How does a binder grip a helix whose nonpolar side chains are interspersed with charges? This site on an Imm8 family immunity protein from Rhizobium offers alanine, isoleucine and valine to pack against, but the acids and lysine beside them need water or polar partners.

Target sequence: MKAKVTKIRPLNFSFDGYTPENVSHFYFPAEALIGPEDNDGAEIFSFEVSSPSWFAENQLDRPRFARHWIFMDCYDEIALKALIVETVETVESIEGECWEDIATKLSRFMFWEFEDYQPYNP

Starting nanobody (VHH): QVQLQESGGGLVQAGGSLRLSCAASGNLDNLLIMGWYRQAPGKERELVAGIFRRGTELYADSVKGRFTISRDNAKNTVYLQMNSLKPEDTAVYYCAVRLVLGGSGSKYTDYWGQGTQVTVSS

Predicted starting complex, target first:
Amino acid sequence: MKAKVTKIRPLNFSFDGYTPENVSHFYFPAEALIGPEDNDGAEIFSFEVSSPSWFAENQLDRPRFARHWIFMDCYDEIALKALIVETVETVESIEGECWEDIATKLSRFMFWEFEDYQPYNP
Amino acid sequence: QVQLQESGGGLVQAGGSLRLSCAASGNLDNLLIMGWYRQAPGKERELVAGIFRRGTELYADSVKGRFTISRDNAKNTVYLQMNSLKPEDTAVYYCAVRLVLGGSGSKYTDYWGQGTQVTVSS
């Protein structure tokens, strides 16, 4: 089974015509809609995007993990999208794996909306 | 080095269709993405549609469902089928390719076509 990216979007604006005020000092949260290649369903994988300079100024008052974080020295919409698409396309399933197995592998990079989900009403 | 030859622009009535073509010459072995950008007067250049090396397609929100990008690998040609055209689609459309340079994959070289005018009258 292979995964496909159907959409990549920032949470509170559109990439259409967007450029941050400072291409070398920026931050925004975003998400990717990713699902099985052979159907139209997609699930949400979220992440943070920033320059290292923004992260250093706003996040590093103490040691911390940078979980589900994408760094870019200079804002580049195509490079951002390329990282996500190529990461998703290189995640391979083995025989017997289902979508949940693939999504778990992707959760190493981005926050999967169902990460650690345990249904209590099966 | 890559050179791009665009064709297919013109004047069309709202609701009509156009098909843009872009023939690329040169070495595309390190291709990241081929695609189309547009720039309306007084606006920033924006991505319209792109097709990654392995075939994944991305679209601007404003054109999704109306425009279709495709690639003929044998001819190194990318196409943009533009249906249900609106006056808001009026712009100069640029073919572009991005190649990855260097062993770390962190450097890019962009090549741009000269642009082709698309005008959609109401």

All structures and outcomes here are computed, and none is measured. Numbering runs sequentially along each chain, without an antibody scheme.

At the start, the nanobody's three CDR loops meet the target from Asp76 to Glu89, along the helix, while its framework also reaches target Thr6, Lys7 and Asp16. Each design edits the best sequence so far, called the parent sequence.

## Design 1

What does I33Y/F52Y/R98I do? The combination is computed to be unfavorable. In the parent sequence, binder Ile33 and Arg98 rest against target Ile78, Arg98 forms a salt bridge with target Asp76, and binder Phe52 covers target Lys81, Ala82 and Val85. The variant cannot be placed reliably. Crowding and the missing charge are both plausible causes, but no single edit can be blamed.

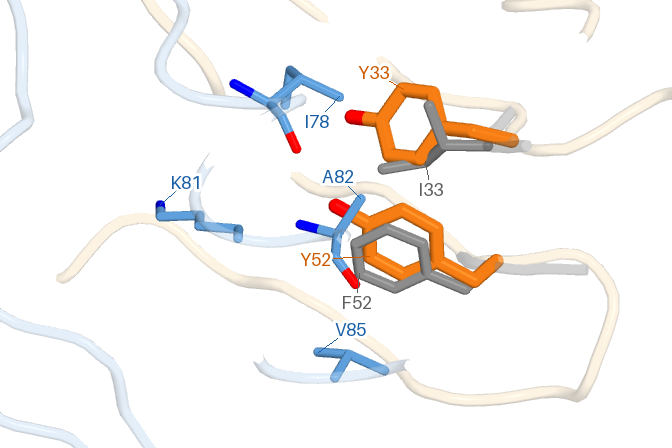
F52Y and I33Y overlaid on the parent pose near target Ile78, Lys81, Ala82 and Val85, with old side chains gray, new ones orange and target residues blue. Dashes in these pictures mark polar contacts in a single prediction; only those that persist from model to model count as bonds in the text.

## Design 2

How does L32Y fare in CDR1? It is expected to give a weaker binder. Binder Leu32 lies against target Ala82, and the tyrosine variant has no dependable pose. A long, rigid ring may fit poorly so close to the helix.

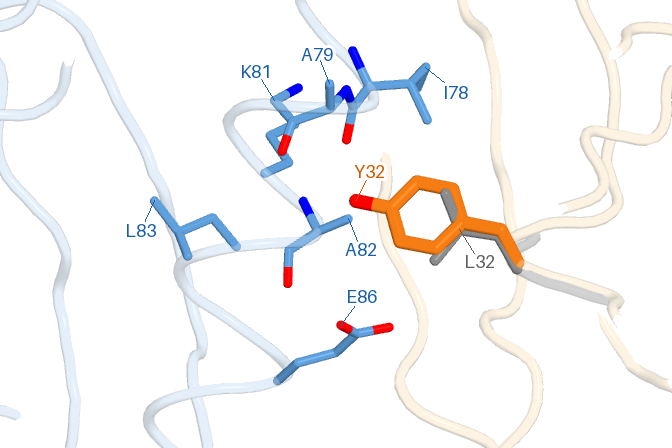
L32Y overlaid on the parent pose, with target Ala82 and its helix neighbors.

## Design 3

What follows from reversing a CDR2 charge with R53E? The edit is predicted to be tolerated, without gain, and is not kept. Binder Arg53 only grazes target Glu86, and glutamate makes no lasting contact. Binder Phe52 also loses its contact with target Lys81. The positive charge at 53 apparently contributes little here.

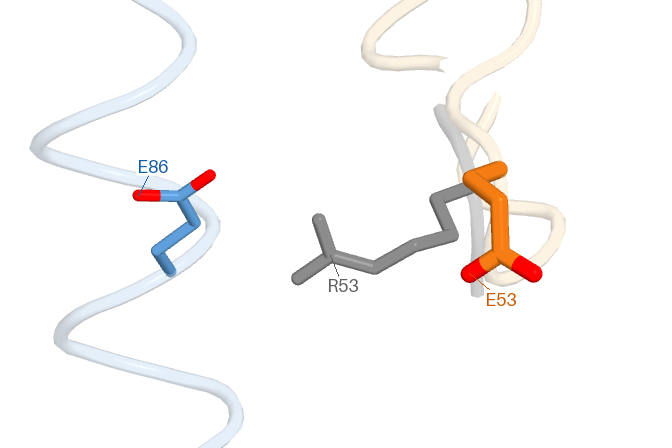
R53E beside target Glu86.

## Design 4

And R53Y, at the same position? This edit is predicted to be damaging. The light contact with target Glu86 gives way to an uncertain binding mode. Since glutamate is tolerated, the aromatic ring is a likelier cause than the loss of positive charge.

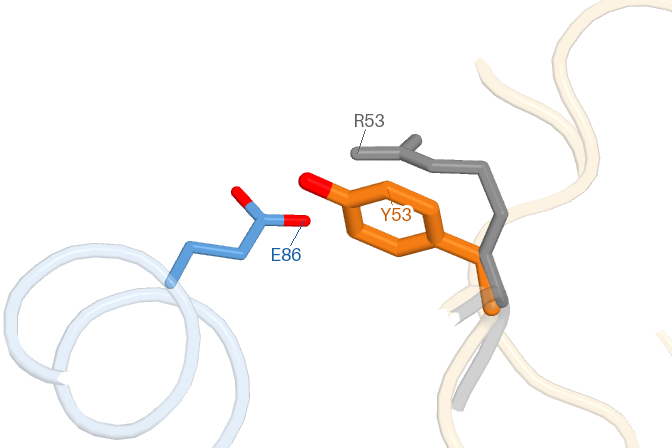
R53Y overlaid on the parent pose near target Glu86.

## Design 5

What happens with F52Y/R98K/Y108W, where each side chain stays in its chemical family? The design is expected to be a weaker binder. The edits involve binder Phe52 on the helix, Arg98 paired with target Asp76, and Tyr108 against target Ala79. No trustworthy pose shows what replaces these contacts. Shape may matter beyond charge and aromaticity, though the effects cannot be separated.

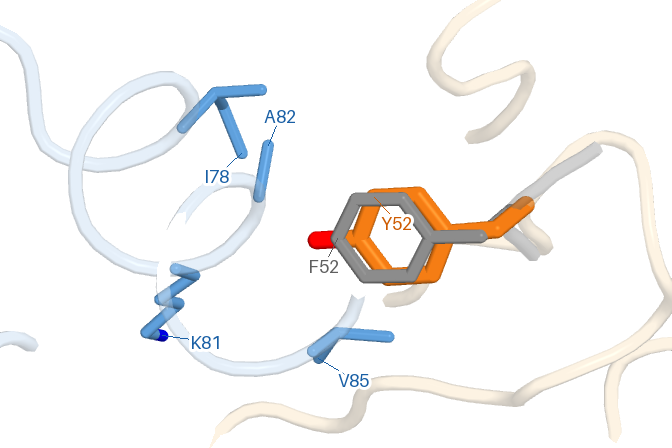
F52Y overlaid on the parent pose among target Ile78, Lys81, Ala82 and Val85.

## Design 6

What comes of shortening a CDR2 side chain with L58V? It is computed to be highly favorable and enters the parent sequence. Valine, like leucine, lies against target Lys81, while binder Thr56 loses its hydrogen bond to target Glu89. These contacts do not explain the gain. One possibility is that β-branched valine steadies the local backbone.

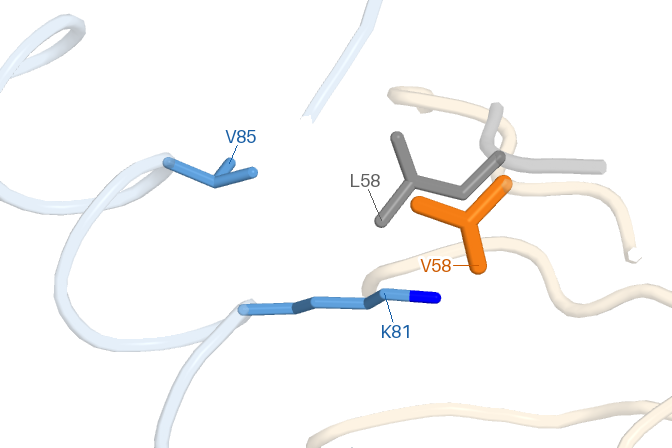
L58V with target Lys81 and Val85.

## Design 7

How does F52A/T56I/R98I compare with the new parent sequence? It is predicted to be severely damaging. The edits remove the ring covering target Lys81, Ala82 and Val85, enlarge the residue against target Val85, and delete the charge paired with target Asp76. No reliable pose remains. Lost packing and lost charge pairing could each contribute.

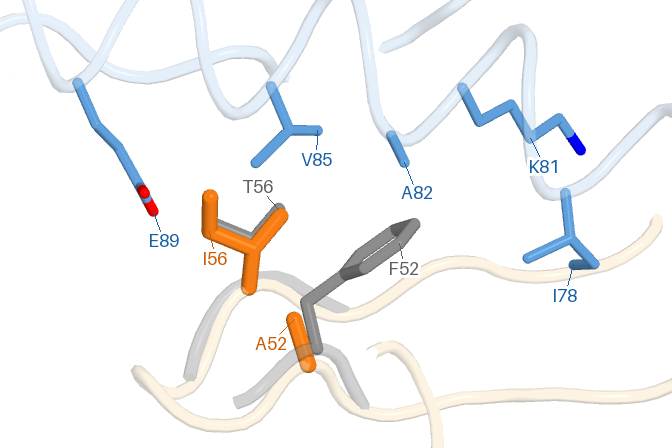
F52A and T56I overlaid on the parent pose near target Ile78, Lys81, Ala82, Val85 and Glu89.

## Design 8

What does L32Y do with binder Val58 in place? It is computed to be strongly unfavorable. Leucine's contact with target Ala82 is again exchanged for an uncertain pose. Losses in both backgrounds suggest that tyrosine suits this spot poorly.

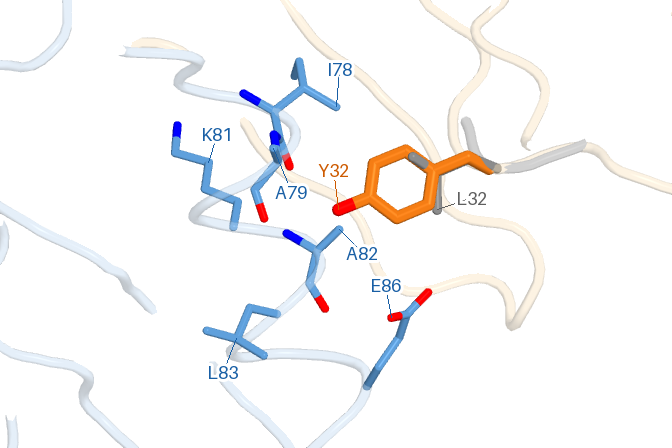
L32Y overlaid on the parent pose near target Ile78, Ala79, Lys81, Ala82, Leu83 and Glu86.

## Design 9

What about F52Y alone? The result is expected to be a much weaker binder. Binder Phe52 sits on target Lys81, Ala82 and Val85, and one added hydroxyl leaves the complex poorly defined. The hydroxyl may clash or be buried without a partner. This edit could account for the losses in designs 1 and 5, although their other edits may also hurt.

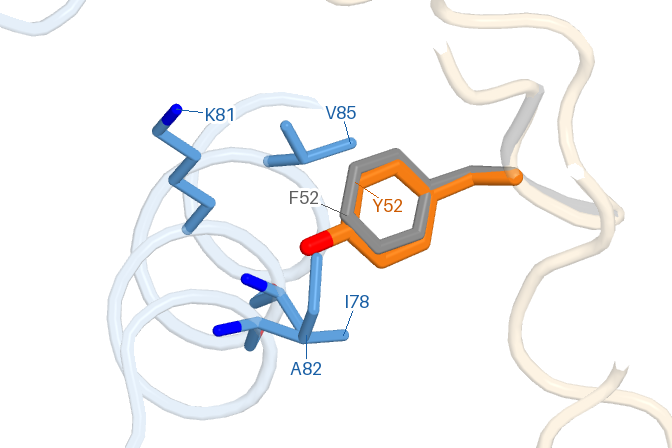
F52Y overlaid on the parent pose beside target Ile78, Lys81, Ala82 and Val85.

## Design 10

What is the effect of G105Y in CDR3? It is predicted to be highly advantageous and is carried forward. Glycine has no stable contact, whereas tyrosine lies across target Ala79, Ala82, Leu83 and Glu86 and hydrogen-bonds to Glu86. The small alanines probably let the ring approach closely while the acid satisfies its hydroxyl. Elsewhere, binder Thr56 regains its hydrogen bond to target Glu89, and binder Tyr108 leaves target Ala79.

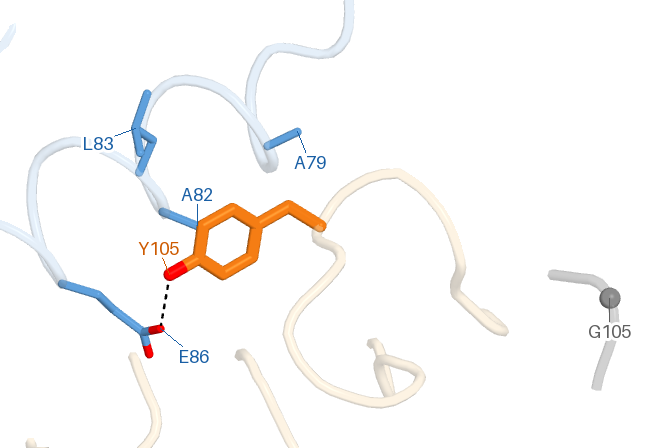
G105Y with target Ala79, Ala82, Leu83 and Glu86, the old binder overlaid on the new pose.

## Design 11

How does the CDR3 charge reversal K107D fare? It is computed to be roughly neutral, so the parent sequence stands. Neither side chain holds a target contact, which probably explains the indifference. Binder Tyr37 now meets target Ile78, and binder Glu46 is no longer near the like-charged target Asp16, but there is no clear net benefit.

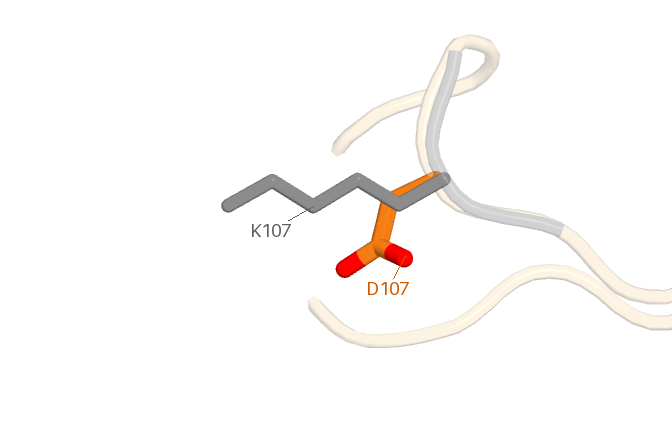
K107D, with no target residue near enough to draw.

## Design 12

What happens when Y105M swaps the ring for a flexible chain? The design is expected to be a far weaker binder. Methionine still touches target Ala82 and Glu86 but loses Ala79, Leu83 and the hydrogen bond. Hydrophobicity alone seems insufficient, and tyrosine's breadth, its hydroxyl or both appear to matter.

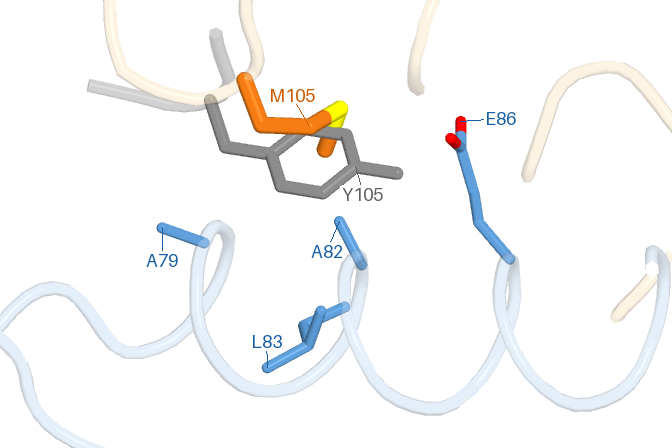
Y105M against target Ala79, Ala82, Leu83 and Glu86.

## Design 13

What does Y108K do, further along CDR3? It is predicted to be very damaging. Binder Tyr108 only brushes target Asp76, and although lysine could in principle pair with that acid, the variant has no dependable pose. So light a contact does not explain the loss. The ring may help support the loop.

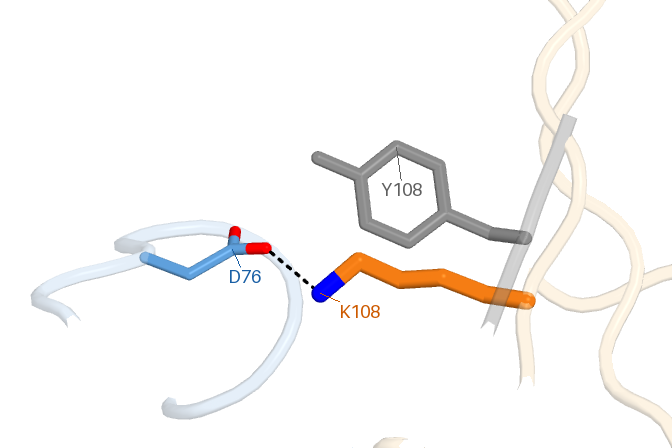
Y108K near target Asp76.

## Design 14

How does R54K/V100L/G103R compare? It is computed to be favorable and becomes the parent sequence. In CDR2, Lys54 rests against target Glu89 as arginine does, while CDR3 positions 100 and 103 have no persistent target contact before or after. The contacts leave the gain unexplained. Added positive charge might suit this acidic target, but no edit can be credited individually.

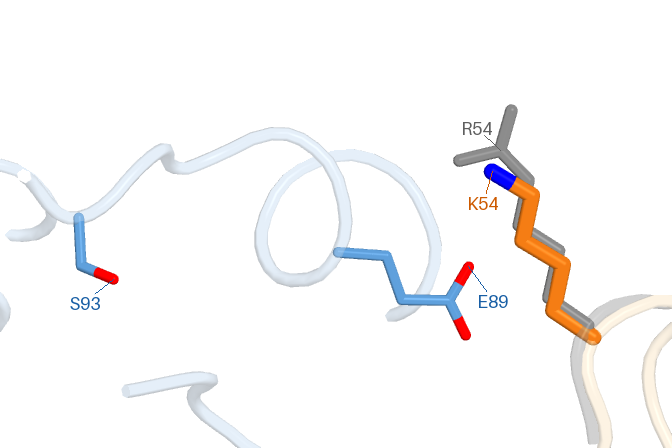
R54K with target Glu89 and Ser93.

## Design 15

What results from T56S/Y105H/Y108M? The set is computed to be strongly unfavorable and is discarded. In the parent sequence, binder Thr56 touches target Val85 and hydrogen-bonds to Glu89, Tyr105 spans the helix, and Tyr108 now hydrogen-bonds to target Asp76. The variant cannot be placed with confidence. Each edit could cost packing or a hydrogen bond, and their shares are unknown.

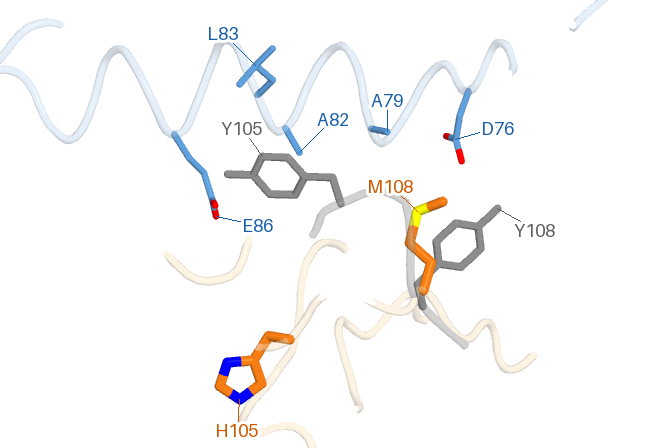
Y105H and Y108M overlaid on the parent pose near target Asp76, Ala79, Ala82, Leu83 and Glu86.

## What the target asks of a binder

The best overall is design 14, which carries R54K/L58V/V100L/G103R/G105Y. It is expected to be a much stronger binder than the starting nanobody, and its interface is modelled with confidence.

Final sequence: QVQLQESGGGLVQAGGSLRLSCAASGNLDNLLIMGWYRQAPGKERELVAGIFRKGTEVYADSVKGRFTISRDNAKNTVYLQMNSLKPEDTAVYYCAVRLLLGRSYSKYTDYWGQGTQVTVSS

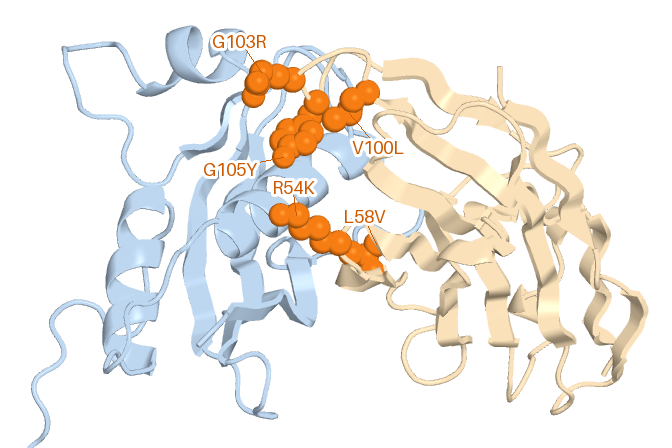
The final complex, with the target pale blue, the binder pale orange and side chains that differ from the start as orange spheres.

The predictions favor two different aromatic residues on the target helix: phenylalanine at binder position 52, over Lys81, Ala82 and Val85, and tyrosine at 105, covering Ala79, Ala82 and Leu83 and hydrogen-bonding to Glu86. In the binder they also favor leucine at 32, valine at 58, tyrosine at 108 and, as a group, Lys54, Leu100 and Arg103.

Around this core, binder Ile33 and Leu47 cover target Ile78. Binder Arg98 and Tyr108 engage target Asp76, binder Thr56 bonds to target Glu89, and framework Asp61, Ser62 and Lys64 hold target Lys7, Asp16 and Thr6. Of these, only Tyr108 is tested alone. Binder Arg53 ends up paired with target Glu86, although its charge appears dispensable in the starting sequence.

The predictions argue against tyrosine at binder positions 32, 52 and 53, methionine at 105 and lysine at 108. They reward an added ring where it reaches further helix surface and finds a hydrogen-bond partner.